User: The target is the PpiC domain of foldase protein PrsA 1 from Lactiplantibacillus plantarum.

Target sequence: EPKVTVQHILVAKSATADKVLDALKKDSSQANFTKLAKKYSTDTTTKNDGGKLSAFDNTNTSYSSKFLTAAFKLKNGEYTTSAVKTSNGYEIIRMIK

Starting nanobody binder, numbered sequentially: QVQLQESGGGLVQAGGSLRLSCAASGNVFSIISMGWYRQAPGKEREFVAGINSGYTNYADSVKGRFTISRDNAKNTVYLQMNSLKPEDTAVYYCAASVRGSDEIYWGQGTQVTVSS

Computed backbone of the complex, before any changes:
Amino acid sequence: EPKVTVQHILVAKSATADKVLDALKKDSSQANFTKLAKKYSTDTTTKNDGGKLSAFDNTNTSYSSKFLTAAFKLKNGEYTTSAVKTSNGYEIIRMIK
Amino acid sequence: QVQLQESGGGLVQAGGSLRLSCAASGNVFSIISMGWYRQAPGKEREFVAGINSGYTNYADSVKGRFTISRDNAKNTVYLQMNSLKPEDTAVYYCAASVRGSDEIYWGQGTQVTVSS
């Protein structure tokens, strides 16, 4: 199964997700995403590593189907231009490779 | 709200081991992620290890020596610290995030002192 490597930002409020998306609209680079993850993400596991997740394939049951669907639609360097609503909150996902 | 209580700190000789515990209480079913941070005197608080529903993460300085794990029945996260070095001396803080809040919840900390 093909694997992807993404970075993500998890926030609780849609207004916070909008702030992150507004910043990404101006600069969608991996470096800026890393900075935004440190500033905004509530995922204590990944925020200090720029939101980076270990590589996963589309069958990984640790992630919701909404998260997987959104992540696997992205091409390298793309990010979810709308927040992905999951049971944990609002996700913004950027494809690394 | 969630409350976090660390325990298991203490004095240990270099090369030794300690196991820290972080017991969560209150609205524990809303917890999304938990982790350990540490702060040495005069330094900034730094990430040590984290766990959420699908993965774990470690700071480079502790990879291979520390292991984070979770016991869902007890709402408790553990940090097994092996091959301890004097550089690991710090107050260790448990941290958690919960659904519906952009706040990070912190415990009061537990002191770990590694003597040479």

All structures and binding effects here come from computation rather than measurement.

The first variant changes binder N to R at position 52 and G to D at position 54. Is predicted binding stronger or weaker?

Reply: Neither; about equal. In CDR2, R52 replaces a hydrogen bond to target D43 with a salt bridge and rests against T45, while D54 reaches target S62. Binder I104 gains contact with target K47, but binder I51 loses its backbone hydrogen bond to T45. These changes may offset each other, and the starting design remains the running best.

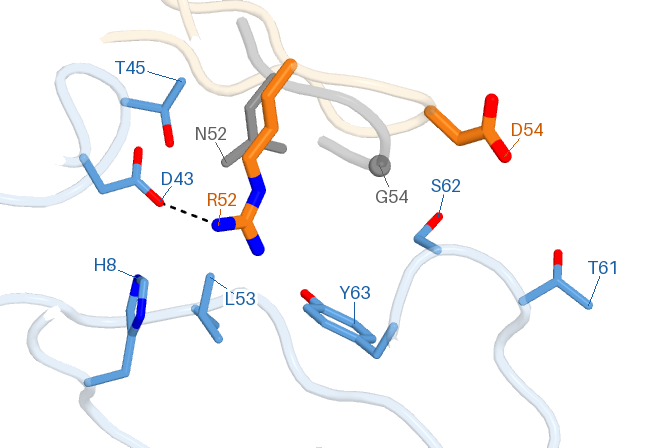
Binder edits N to R at 52 and G to D at 54 near target D43, T45 and S62, with old side chains gray, new ones orange and target residues blue. The close-ups each come from a single predicted structure, whose polar contacts are dashed; the text follows the consensus of the predictions, so the two can differ.

User: True or false: with G to K at position 50 and S to N at position 53, predicted binding falls below the running best.

Reply: True, by a wide margin. These CDR2 residues originally just graze target T45 and S62, respectively. The variant has no reliable pose, so its contacts are unknown. Lysine may be too long for the space glycine occupies, but either edit could be responsible.

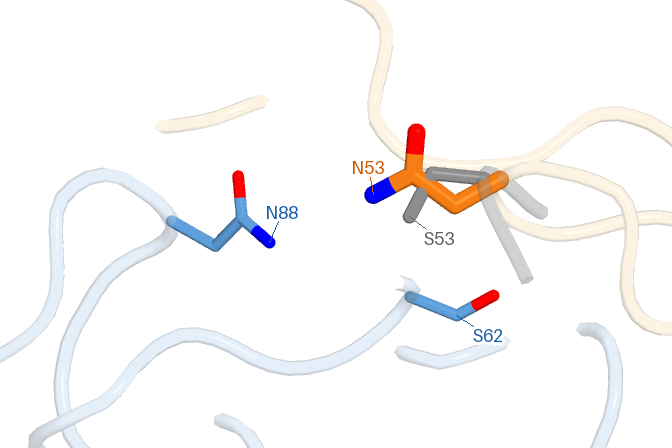
S to N at binder position 53, overlaid on the earlier pose, with target S62 and N88.

User: Characterise the outcome of I to L at position 51 with D to Y at position 102.

Reply: Greatly impaired predicted binding. Binder I51 bonds to target T45 through its backbone, which leucine could in principle also do. CDR3's D102 hydrogen-bonds to target T16 and the backbone of A12, an arrangement bulky tyrosine probably cannot copy. That makes Y102 the likelier culprit, though no dependable pose confirms it.

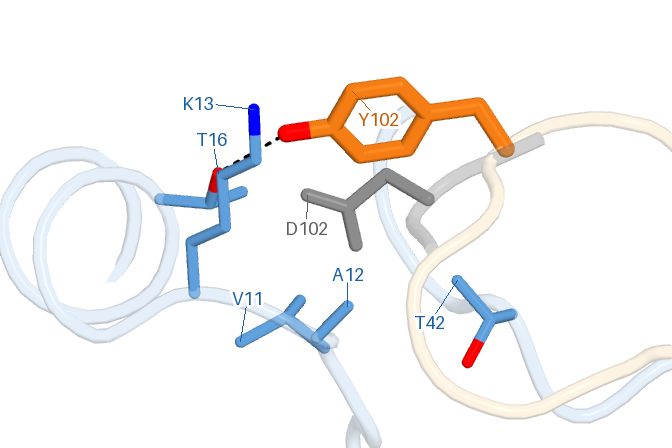
D to Y at binder position 102, beside target A12, T16 and T42.

User: Stronger or weaker with T to V at position 56 and R to Q at position 99?

Reply: Weaker, the predictions say. Binder position 56 goes from brushing target T45 to having no consistent contact. In CDR3, Q99 keeps arginine's hydrogen bond to the target S87 backbone but loses the bond and packing with N88. The shorter side chain may be unable to engage both.

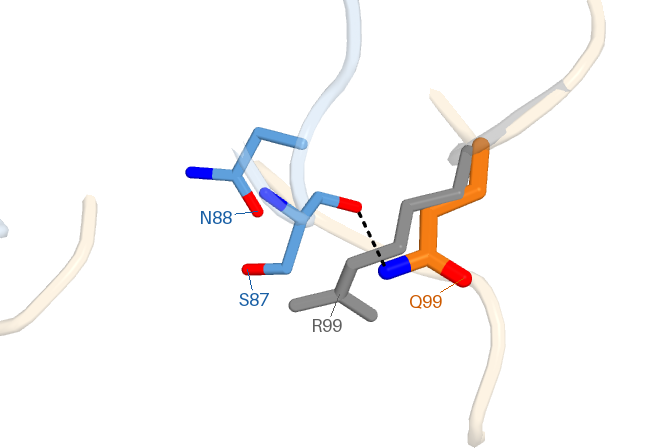
R to Q at binder position 99, beside target S87 and N88.

User: True or false: G to A at position 35 with N to R at position 52 lowers predicted binding.

Reply: False; it is predicted to bind better, and becomes the running best. In CDR1, A35 adds a methyl group against target T44, which glycine hardly reaches. R52 again forms the salt bridge with target D43, with the same gain at binder I104 and loss at I51. Since the earlier R52 variant only draws level, A35 plausibly helps, but neither edit appears alone.

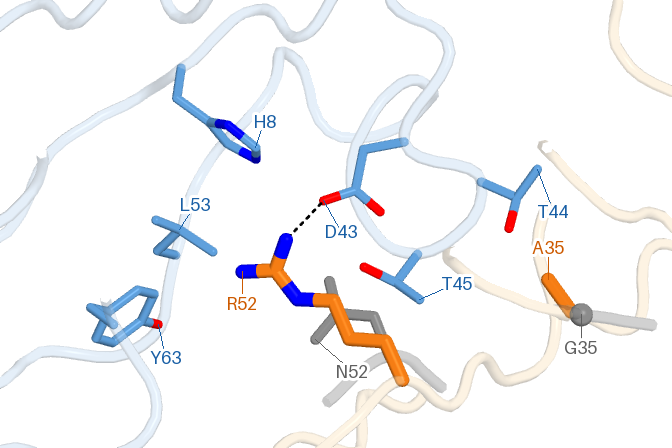
N to R at binder position 52 and G to A at 35, with target D43, T44 and T45.

User: How does R to E at position 52 with D to T at position 102 fare?

Reply: Predicted binding is severely impaired, and no trustworthy pose emerges. E52 replaces the positive partner of target D43 with a negative charge that should repel it. T102 removes the carboxylate next to target A12 and T16. Either could account for the drop.

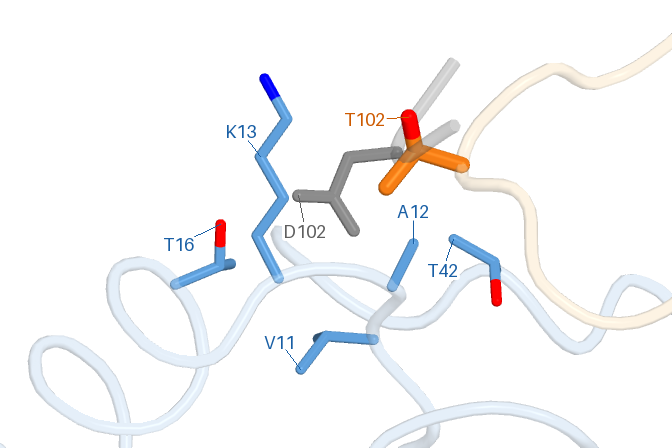
D to T at binder position 102, near target A12, K13 and T16.

User: Is binding stronger or weaker with A to N at position 95 and G to P at position 100?

Reply: Much weaker in the prediction. In CDR3, A95 lies at the edge of target T44, and G100 skims target A12 and K13. Asparagine might crowd T44, or proline might distort the loop, but the variant's placement is too uncertain to tell.

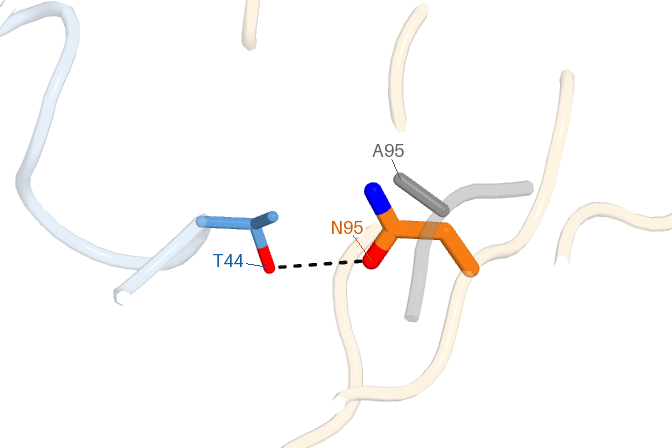
A to N at binder position 95, beside target T44.

User: True or false: A to P at position 95 with A to G at position 96 reduces predicted binding.

Reply: False; it is expected to bind about as well. Both binder positions make only glancing contact with target T44 before and after, and binder Y55's lost packing against target T45 has little apparent cost. Compact residues seem tolerated here. The running best is unchanged.

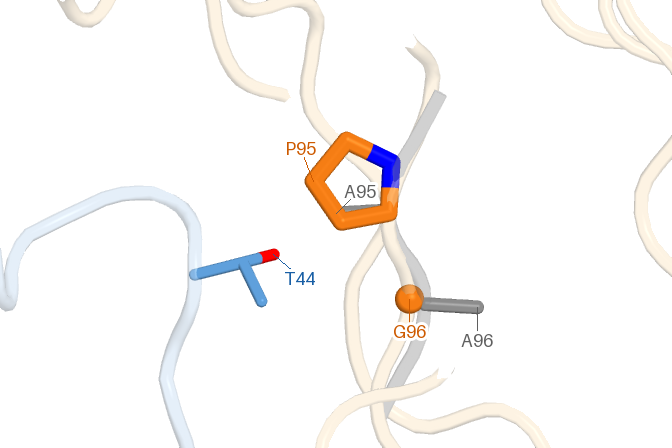
A to P at binder position 95 and A to G at 96, with target T44.

User: Describe the outcome of R to N at position 52 with R to Y at position 99.

Reply: Sharply impaired predicted binding. Restoring binder N52 gives up the salt bridge and leaves only faint contact with target D43 and T45. Y99 lies against target S87 and N88 but makes none of arginine's hydrogen bonds. Packing seems a poor substitute on this polar loop, although the edits' effects cannot be separated.

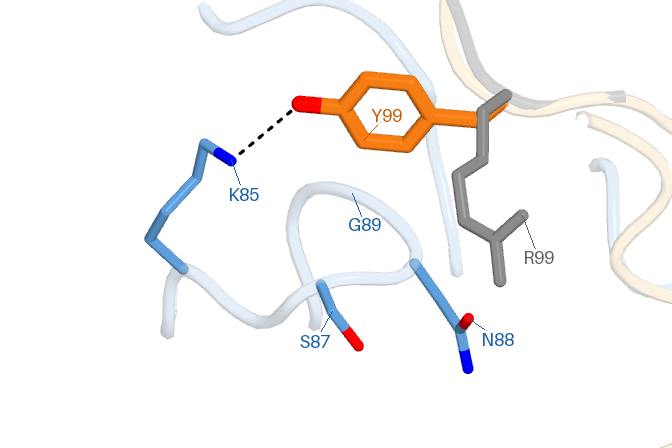
R to Y at binder position 99, near target S87 and N88.

User: Stronger or weaker with Y to W at position 55 and D to P at position 102?

Reply: Far weaker, as modelled. Binder W55 keeps contact with target L53 and shifts from T45 to T46. P102 still touches target A12, but its side chain cannot hydrogen-bond, and the bonds to A12 and T16 vanish. Binder S33 and G54 also lose hydrogen bonds, and new ones from Y37 and S97 evidently do not compensate.

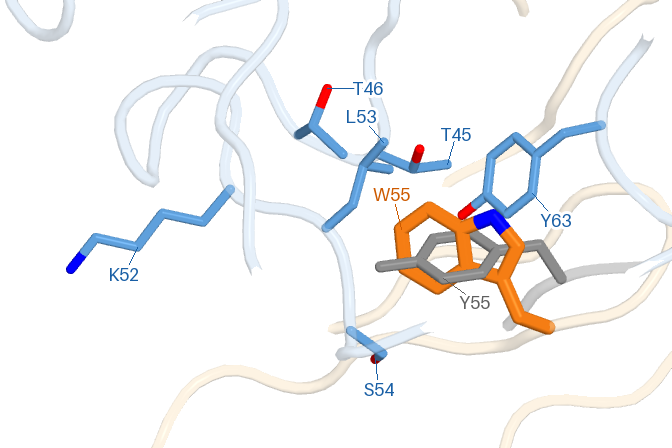
Y to W at binder position 55, with target T45, T46 and L53.

User: True or false: with G to Y at position 50 and Y to T at position 55, predicted binding drops.

Reply: True, and steeply, with no credible pose. The edits put a large ring at binder position 50, beside target T45, and remove the ring at 55 that covers target T45 and L53. Crowding, lost packing or both could be at work.

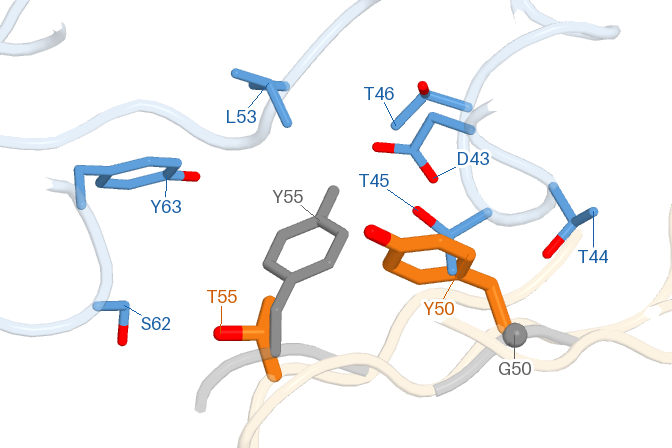
Y to T at binder position 55 and G to Y at 50, overlaid on the earlier pose, with target T45 and L53.

User: What is the outcome of G to L at position 54 with S to F at position 101?

Reply: Impaired predicted binding. Binder G54's backbone hydrogen bond to target S62 disappears, leucine finds no lasting contact, and binder Y55 leaves target L53. F101, like serine, only skirts target A12 and T42. The added hydrophobic bulk appears to find no partner.

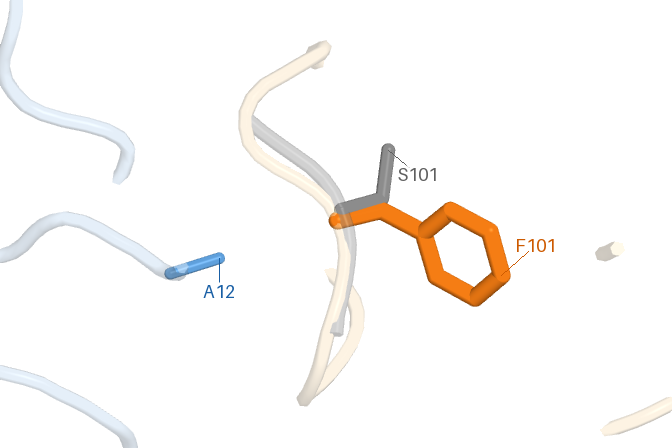
S to F at binder position 101, near target A12.

User: Stronger or weaker with Y to T at position 55 and S to L at position 101?

Reply: Predicted to be much weaker. Binder T55 hydrogen-bonds to target S62 but gives up tyrosine's packing against T45 and L53, and binder G54 loses its bond to S62. L101 stays peripheral. Even a new salt bridge from binder R52 to target E91 does not rescue the variant, suggesting that the ring at 55 matters.

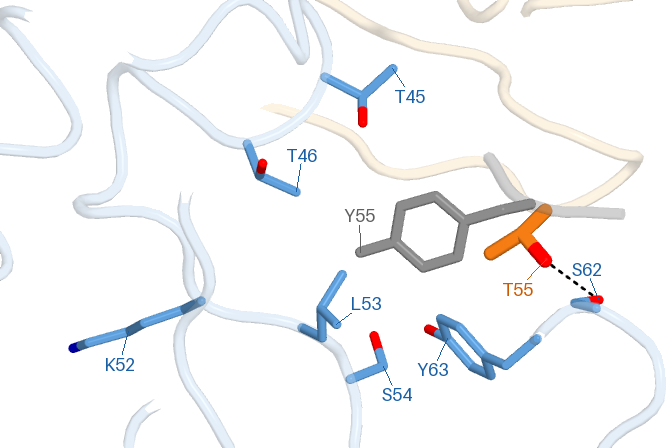
Y to T at binder position 55, with target T45, L53 and S62.

User: True or false: V to T at position 28 with S to F at position 33 weakens predicted binding.

Reply: False; predicted binding improves, making this the running best. In CDR1, position 28 has no stable target contact either way. F33 trades serine's hydrogen bonding to target T44 for packing against L10, D43 and T45. Binder Y37 and A95 settle against T44, and R52 against T45, though I32, G54 and Y55 lose contacts. A closer fit around the ring is the likely explanation, but F33 is not tested alone.

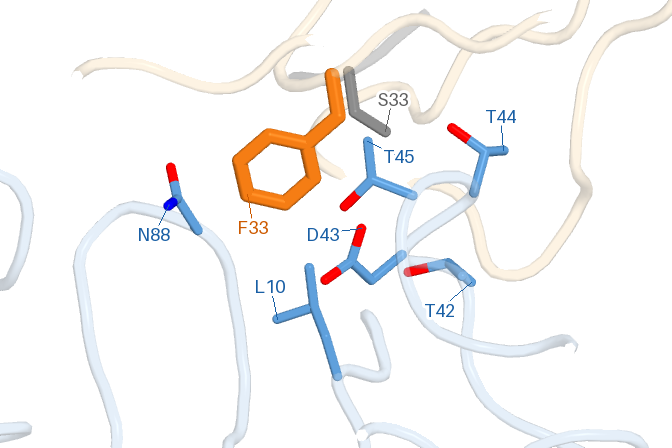
S to F at binder position 33, with target L10, D43, T44 and T45.

User: Characterise the outcome of S to T at position 53 with G to D at position 54.

Reply: Improved predicted binding, so this pair is carried forward. Binder T53 packs against target S62 in place of a backbone hydrogen bond. D54, where glycine scarcely meets the target, also contacts S62 and hydrogen-bonds to N60. Binder Y55 now touches target S54 and bonds to its backbone, while F33 leaves target L10. D54 shows no N60 bond in the first variant, so its value may depend on its neighbours.

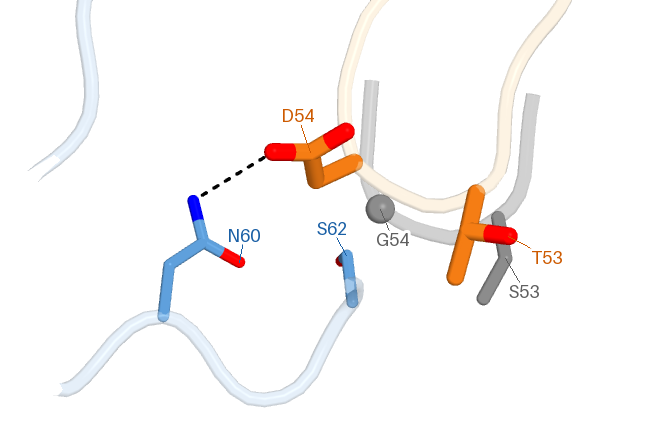
G to D at binder position 54 and S to T at 53, with target N60 and S62.

User: Stronger or weaker with G to Y at position 50 and D to R at position 54?

Reply: Far weaker by prediction, with no convincing pose. Tyrosine may again crowd binder position 50 beside target T45, while R54 replaces the short acidic partner of target N60 and S62 with a long positive one. The blame cannot be divided.

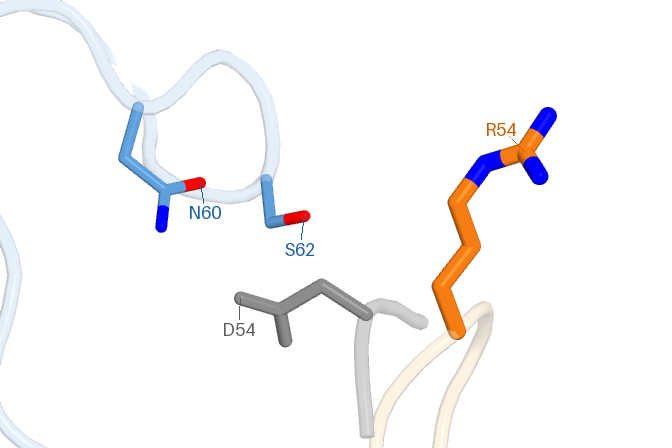
D to R at binder position 54, overlaid on the earlier pose, with target N60 and S62.

User: Which design is best overall?

Reply: The one carrying T28, F33, A35, R52, T53 and D54. It is predicted to bind far better than the start, with a confidently modelled interface.

Final sequence: QVQLQESGGGLVQAGGSLRLSCAASGNTFSIIFMAWYRQAPGKEREFVAGIRTDYTNYADSVKGRFTISRDNAKNTVYLQMNSLKPEDTAVYYCAASVRGSDEIYWGQGTQVTVSS

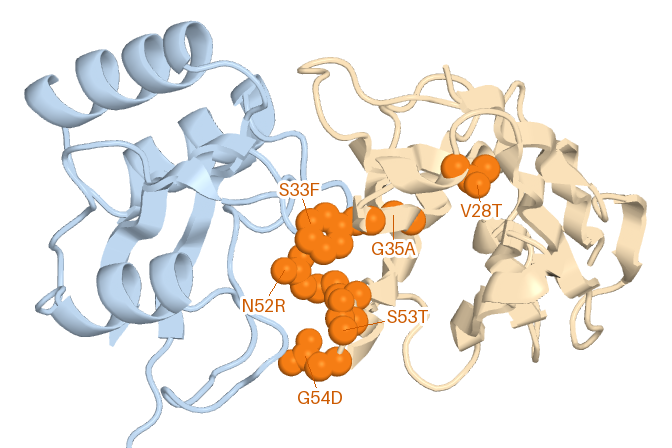
The final complex, with the target pale blue, the binder pale orange and side chains that differ from the start as orange spheres.

User: What does this target want from a binder?

Reply: The predictions favor a close fit around the target's T42 to T45 loop. The binder supplies an aromatic F33, a small A35 and a positive R52 opposite target D43. Binder Y37, N57 and S97 hydrogen-bond to that loop, while F47, A95 and I104 pack against it.

Around this core, they favor short polar side chains at binder 53 and 54 facing target S62 and N60, tyrosine at 55, arginine at 99 for target S87 and N88, and aspartate at 102 for target A12 and T16.

They disfavor bulk at binder 50, negative charge at 52, leucine or arginine at 54, threonine at 55, large hydrophobic residues at 101, and replacing R99 or D102. Because every edit comes paired with another, these single-position preferences remain inferences.